The target is YhcF, a DNA-binding transcriptional regulator of the GntR family from Bacteroidota; the sequence used here may cover just one domain.

Target sequence: MEFKDKQSIYLQIADYICEQILLGKWPPNERIPSVRDLGGMLEVNPNTIMRTYDFLQNKEIIFNKRGIGYSVSEDAQQRILLYKKERFLESELPEVFKTLYLLNITMDEVETLYKQFVVDTFPLNN

Starting binder, a 66-residue miniprotein with three helices: PLSPSERFYRASKVILALARLAGASDEEYEALHIRLLRITFRLYRADYGLTPEQEDQADDIEEAEQ

Modelled complex:
Amino acid sequence: MEFKDKQSIYLQIADYICEQILLGKWPPNERIPSVRDLGGMLEVNPNTIMRTYDFLQNKEIIFNKRGIGYSVSEDAQQRILLYKKERFLESELPEVFKTLYLLNITMDEVETLYKQFVVDTFPLNN
Amino acid sequence: PLSPSERFYRASKVILALARLAGASDEEYEALHIRLLRITFRLYRADYGLTPEQEDQADDIEEAEQ
């Protein structure tokens, strides 16, 4: 069986953690679940959680306090938005551009649709 | 073609978005999210024939199939 473009478990866990931080459930400078606790909660090997935490630490989204554990970085929300923007621009946007090109949709049309989408979708601006 | 685990993962994102729109509480949303992730990870291990001890090795297996 051949499967392509599959996101590894540790990256799916990273996305879950980023969501908790963006929603404010895990505030800046506060401790996040231990490797053991999160592994038990998600029913995954602790090594997978360690790989996830290494990944997030390299992105400066979380940090390790020696002898205490991992905590949310002070600027984690900004770091998460940067990470998600980079991933979108690199992984998703090219497929959108391909579709726009094949359907002969111009960037002027896209701009008009985007502006209307914002007006329609965020009712405080309606 | 998408693997069974990828199909489930993508469907679970839609389910979570609909729960938000339907007014699920934060507690209800979180419980649903965790359960969907547990199922996704179980399907992922089955897709690659991995034990829990091997679950972080899927990228290595794909690289070996050059």

The site on the target combines a helical stretch, including Ile9, Gln12, Ile13 and Tyr16, with the segment from Met41 to Asn45. Around these lie Asp5, Lys6, Gln7, Ser8, Lys25, Thr48 and Arg51. All structures and effects on binding described here come from calculation, not from experiment.

Each round makes substitutions in the parent, the best binder so far, and is compared with it. The starting binder is the first parent.

What happens when serine 5 to threonine in helix 1, phenylalanine 41 to leucine in helix 2 and glutamate 55 to arginine in helix 3 are combined?

Result: The variant is predicted to bind worse, and the model cannot place it reliably. In the parent, Ser5 has no stable contact, while Phe41 nestles among the target's Ile9, Gln12, Ile13, Leu42 and Val44. The binder's Glu55 hydrogen-bonds to the target's Thr48 and Asn45 backbone. Shrinking the ring or reversing the charge could each do harm, but this round cannot separate them.

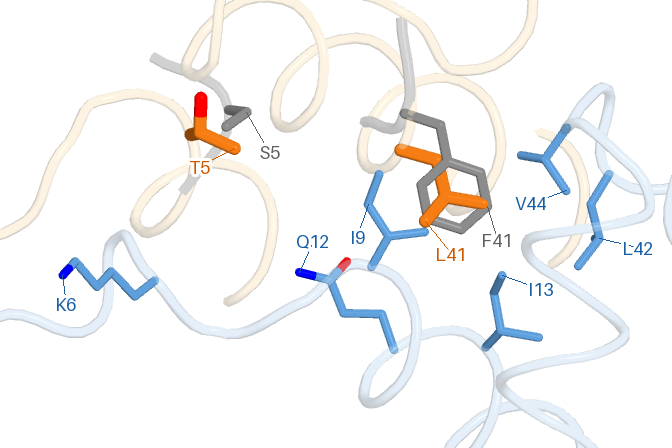
Phenylalanine 41 to leucine and serine 5 to threonine, with old side chains in gray, new ones in orange and target residues, including Ile9, Leu42 and Val44, in blue. Dashes in these pictures mark polar contacts in a single prediction; the text follows the consensus of the predictions, so the two can differ.

What does glutamate 55 to histidine do alone?

Result: Predicted affinity falls, with no dependable binding pose. Glutamate's flexible arm lies along the target's Val44 and Asn45, and its carboxylate is well suited to accepting hydrogen bonds from the Asn45 backbone and Thr48. A histidine ring probably cannot reproduce that geometry.

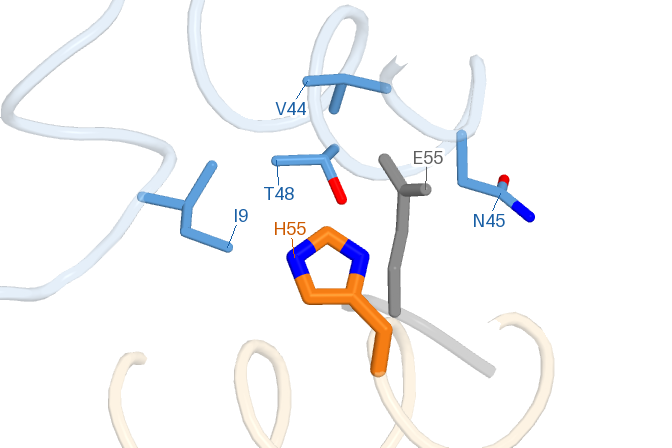
Glutamate 55 to histidine, with target Ile9, Val44, Asn45 and Thr48.

How does tyrosine 48 to histidine, in helix 2, compare?

Result: Predicted binding is essentially unchanged, so the parent stays. Tyrosine rests against the target's Lys6, and histidine gives up that contact. Elsewhere, the binder's Glu55 reaches target Ile9, while its Arg10 comes near the like-charged target Lys6. The tyrosine contact appears dispensable.

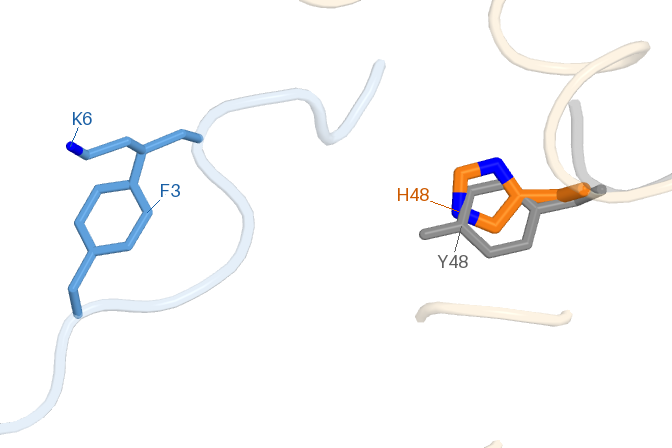
Tyrosine 48 to histidine, with target Phe3 and Lys6.

What about phenylalanine 41 to methionine?

Result: The calculation strongly disfavors it and finds no trustworthy pose. Methionine is also hydrophobic, but it is narrow and flexible. The hollow lined by the target's Ile9, Ile13, Leu42 and Val44 seems to call for the broad, rigid shape of a ring.

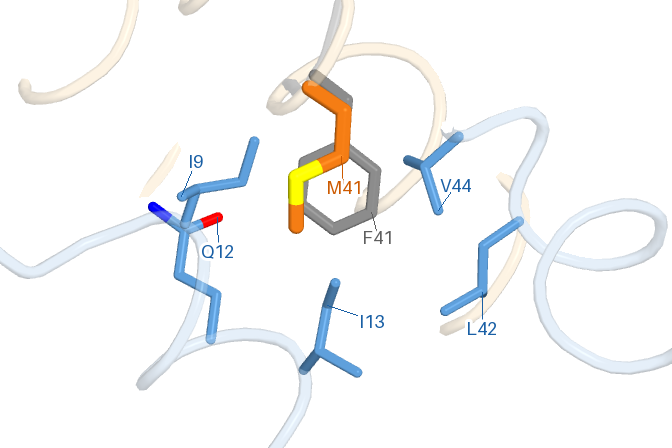
Phenylalanine 41 to methionine, with target Ile9, Gln12, Ile13, Leu42 and Val44.

How do tyrosine 9 to isoleucine in helix 1, glutamate 53 to asparagine in the loop before helix 3, and glutamate 55 to threonine fare together?

Result: The combination is predicted to bind worse, and its placement is uncertain. In the parent, Tyr9 leans on target Gln12 and Glu53 only grazes target Asn45. Threonine may be too short to keep the hydrogen bonds of the binder's Glu55, though the other substitutions could contribute.

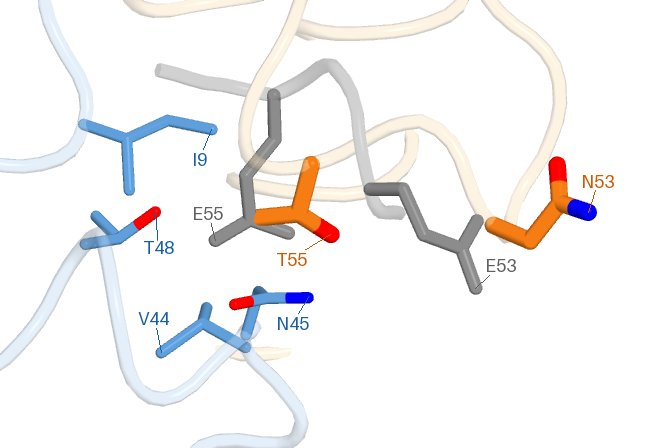
Glutamate 55 to threonine and glutamate 53 to asparagine, with target Val44, Asn45 and Thr48.

Does serine 3 to threonine, near the binder's N-terminus, make a difference?

Result: The calculation has no real preference, and the parent is kept. Serine touches the target's Phe3, whereas threonine has no lasting partner. The salt bridge from binder Asp59 to target Arg51 also disappears, suggesting that neither contact carries much weight here.

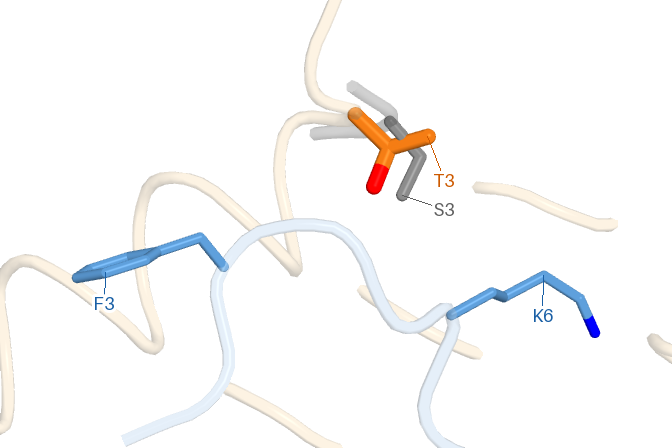
Serine 3 to threonine, with target Phe3 and Lys6.

What follows from aspartate 26 to isoleucine in helix 2, along with phenylalanine 41 to histidine and glutamate 55 to aspartate?

Result: Predicted affinity falls, and no pose is reliable. The parent's Asp26 lies against target Lys25, and isoleucine removes a complementary charge there. Histidine makes the ring at 41 smaller and more polar, while aspartate shortens the reach at 55. Any of these could be responsible.

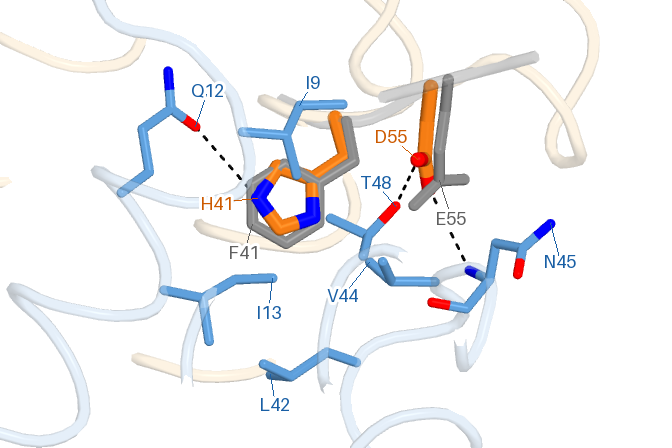
Phenylalanine 41 to histidine and glutamate 55 to aspartate, with target Ile9, Ile13, Leu42, Val44, Asn45 and Thr48.

What do glutamate 6 to valine and tyrosine 9 to arginine, both in helix 1, bring?

Result: The pair is favored by the calculation and becomes the new parent. Where glutamate only brushes the target's Lys6 and Gln7, valine sits against its Asp5 and Lys6. Arginine keeps tyrosine's contact with target Gln12. Closer packing and less negative charge near target Asp5 may help, although neither substitution is tested alone.

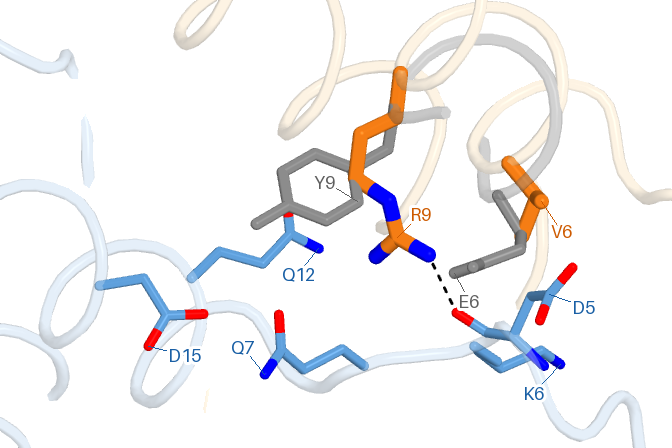
Tyrosine 9 to arginine and glutamate 6 to valine, with target Asp5, Lys6, Gln7, Gln12 and Asp15.

How does the binder respond to proline 1 to glutamine at its N-terminus, tyrosine 48 to leucine and glutamate 55 to threonine?

Result: It is predicted to bind worse. Position 1 has no stable contact either way, and Leu48 lets go of target Lys6. Threonine loses glutamate's hydrogen bonds and packing, merely skimming target Asn45, although binder Arg45 gains a hydrogen bond to the target's Glu43 backbone. Since losing the Lys6 contact was tolerated earlier, position 55 is the likeliest cause.

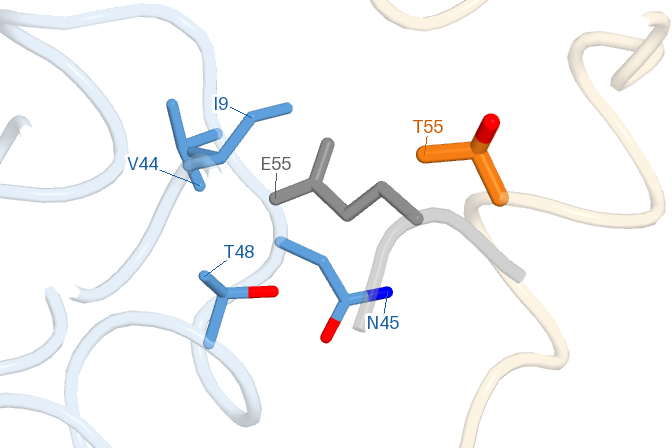
Glutamate 55 to threonine, with target Ile9, Val44, Asn45 and Thr48.

What is the effect of tyrosine 44 to isoleucine in helix 2?

Result: Predicted affinity holds level, and the parent stays. Tyrosine spans the target's Lys6, Ser8 and Ile9, while isoleucine keeps only Ile9. New contacts may compensate: binder Arg42 forms a salt bridge with target Glu43, and binder Asp59 hydrogen-bonds to the target's Ile9 backbone.

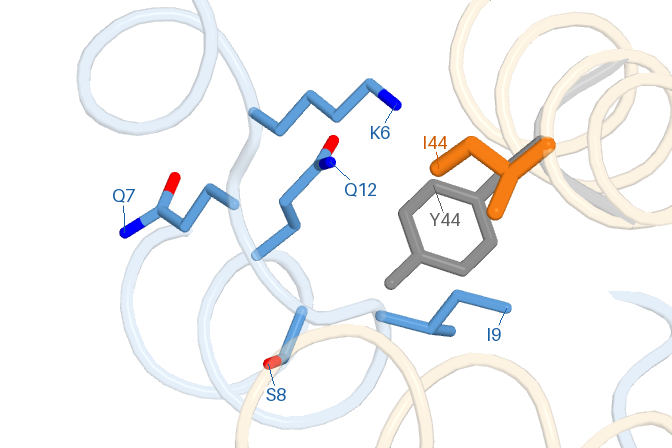
Tyrosine 44 to isoleucine, with target Lys6, Ser8 and Ile9.

How does phenylalanine 41 to leucine fare by itself?

Result: It is disfavored by the calculation. Leucine still meets the target's Ile9, Gln12 and Ile13 but no longer reaches Leu42 and Val44, and a new salt bridge from binder Arg42 to target Glu43 does not rescue it. Together with the methionine result, this suggests that the ring's value lies in bridging both sides of the hollow.

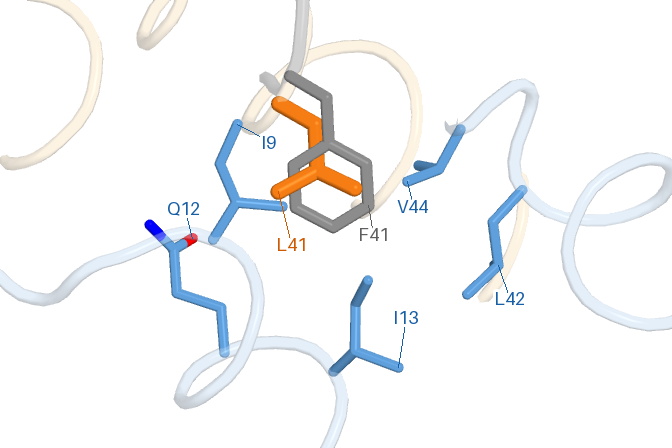
Phenylalanine 41 to leucine, with target Ile9, Gln12, Ile13, Leu42 and Val44.

What happens with isoleucine 34 to glutamate, in helix 2?

Result: Predicted affinity falls sharply, and the model no longer settles on a pose. Isoleucine lies on the target's Tyr16, Met41 and Leu42. A carboxylate on this largely nonpolar patch would probably shed water without gaining a charged partner.

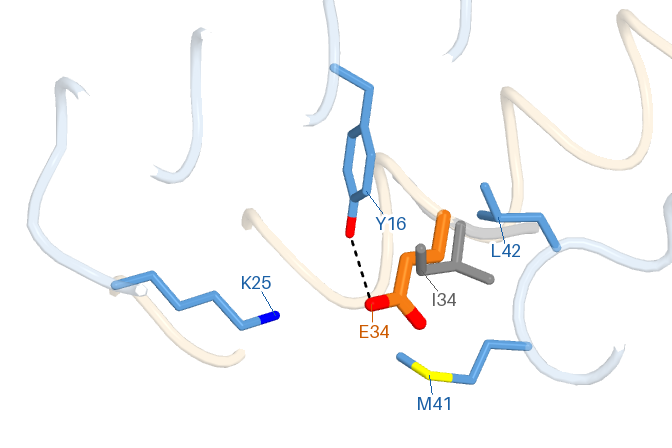
Isoleucine 34 to glutamate, with target Tyr16, Lys25, Met41 and Leu42.

And proline 52 to isoleucine, in the loop between helices 2 and 3?

Result: This variant is predicted to bind better and is carried forward. The parent's proline makes only glancing contact with target Asn45. Isoleucine presses against target Val44, and the binder's backbone at both 52 and 53 hydrogen-bonds to Asn45. The branched side chain plausibly extends the hydrophobic interface, while removing proline's ring may let the loop settle closer.

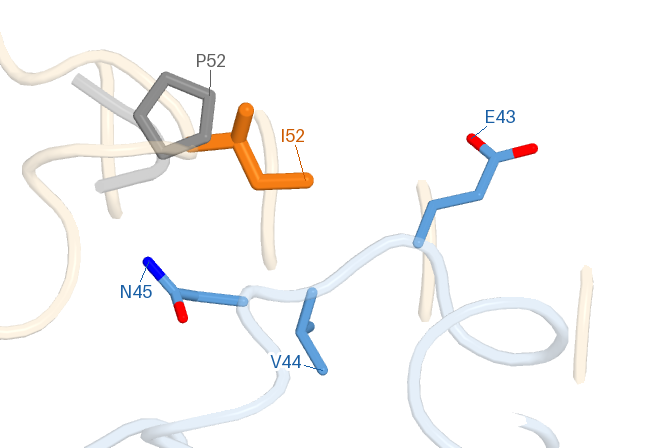
Proline 52 to isoleucine, with target Glu43, Val44 and Asn45.

What comes of arginine 45 to glutamine in helix 2, paired with isoleucine 52 to lysine?

Result: The pair is predicted to bind much worse. Lysine keeps the backbone hydrogen bond to target Asn45 but loses the packing on Val44, and the bond from binder Glu53 to Asn45 goes too. The binder's Arg45 has only faint contacts to lose. Suspicion therefore falls on position 52, although it is not isolated.

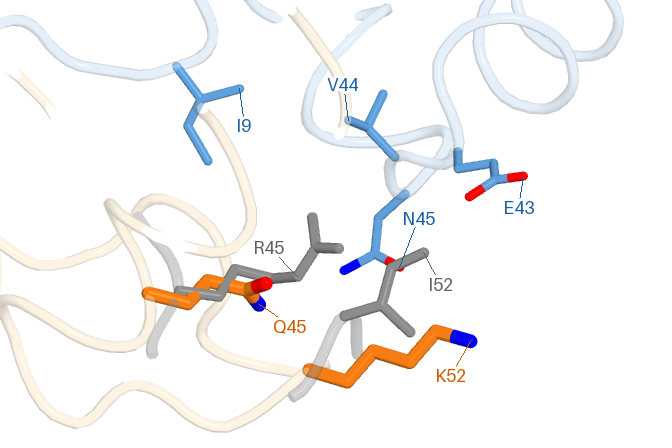
Isoleucine 52 to lysine and arginine 45 to glutamine, with target Ile9, Glu43, Val44 and Asn45.

How does glutamate 30 to aspartate in helix 2 fare alongside aspartate 56 to arginine and glutamate 62 to threonine in helix 3?

Result: Predicted affinity rises, making this the new parent. Asp30 keeps the salt bridge to target Lys25 but gives up glutamate's contacts with Tyr16. Thr62 settles against target Lys6 and Gln7, improving on a marginal contact, and binder Asp47 gains a salt bridge to Lys6. Arg56 trades a hydrogen bond to target Asn47 for packing against Arg51, despite their like charges. These gains apparently outweigh the costs, but no single substitution can be credited.

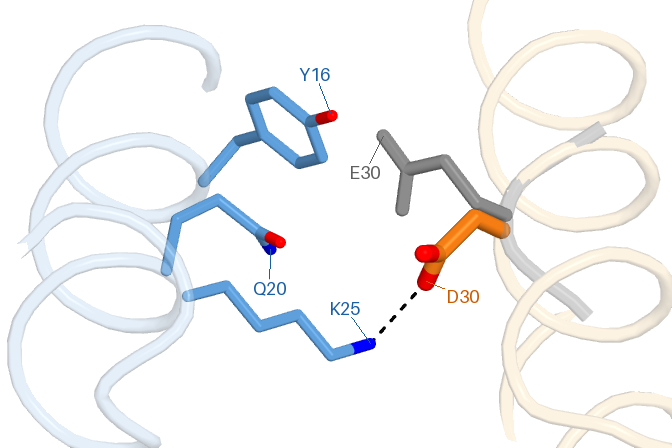
Glutamate 30 to aspartate, with target Tyr16, Gln20 and Lys25.

What does arginine 10 to leucine do in helix 1?

Result: Predicted binding hardly moves, so arginine stays. Its salt bridge with target Asp5 gives way to a faint leucine contact. That charge pair may be worth little, as is common when water competes for both partners.

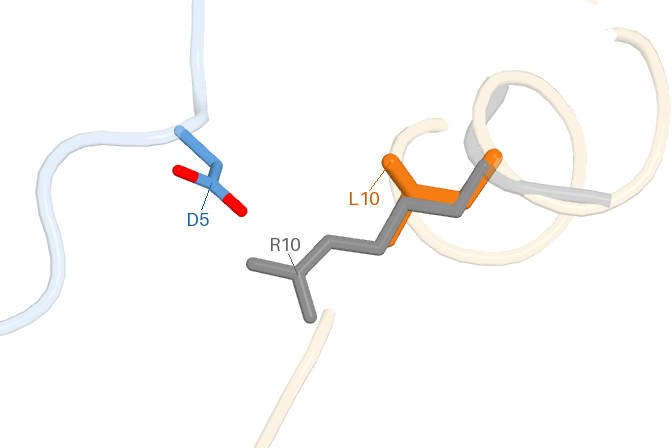
Arginine 10 to leucine, with target Asp5.

How about tyrosine 29 to phenylalanine, in helix 2?

Result: The calculation rates the two alike, and the parent is retained. By now the tyrosine only skirts the target's Glu19 and Lys25, and phenylalanine skirts Lys25. The hydroxyl seems to contribute little.

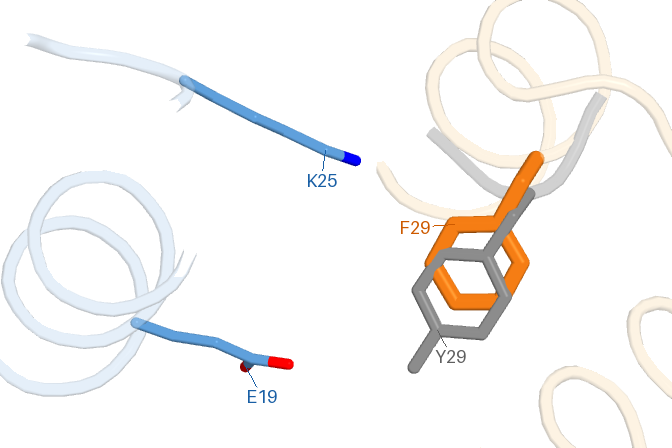
Tyrosine 29 to phenylalanine, with target Glu19 and Lys25.

What happens when aspartate 30 to glutamate, isoleucine 52 to asparagine and arginine 56 to aspartate are made together?

Result: The calculation heavily disfavors the set. Glu30 keeps the salt bridge to target Lys25, and the backbone of Asp56 hydrogen-bonds to target Arg51. Asn52, however, loses the packing on target Val44 and the hydrogen bond to Asn45, while binder Asp59 loses its hold on the target's Ile9 and Tyr10 backbone. Two substitutions restore earlier residues, and the polar replacement at 52 is a likely contributor, though not an isolated one.

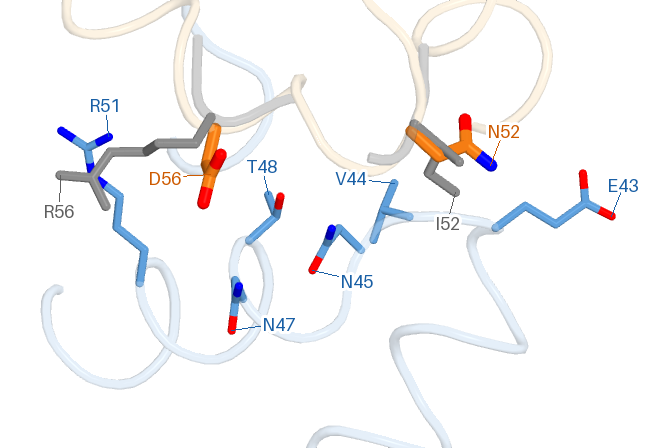
Isoleucine 52 to asparagine and arginine 56 to aspartate, with target Val44, Asn45, Asn47 and Arg51.

The best design overall carries Val6, Arg9, Asp30, Ile52, Arg56 and Thr62. It is predicted to bind far better than the starting binder, with a confidently modelled interface.

Its sequence is: PLSPSVRFRRASKVILALARLAGASDEEYDALHIRLLRITFRLYRADYGLTIEQERQADDITEAEQ

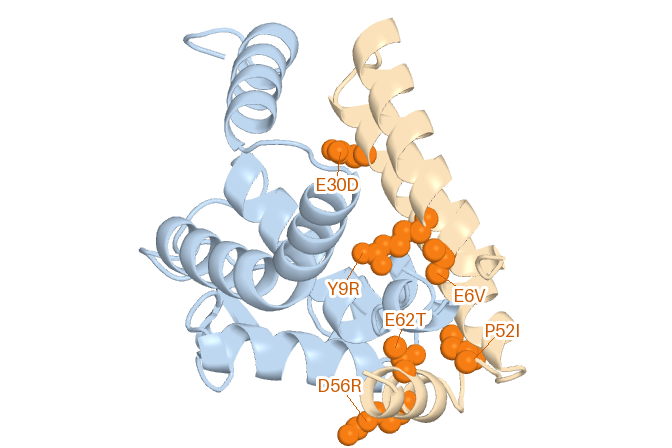
The whole final complex, with the target in pale blue, the binder in pale orange and side chains that differ from the start as orange spheres.

For this target, the predictions favor a hydrophobic core with well-placed polar contacts around it. Binder position 41 does best with phenylalanine, spanning target Ile9 and Ile13 on one side and Leu42 and Val44 on the other. Position 34 suits a nonpolar residue against target Tyr16 and Met41, and position 52 a branched hydrophobe against Val44. At 55, glutamate has the reach to hydrogen-bond to target Asn45 and Thr48.

Around that core, the predictions favor Val6 with Arg9, and Asp30 with Arg56 and Thr62, each only as a group. Binder positions 3, 10, 29, 44 and 48 tolerate the substitutions tried. They argue against replacing the ring at 41 with an aliphatic chain, putting an acid at 34 or giving up glutamate at 55, and, less directly, against polar or charged residues at 52.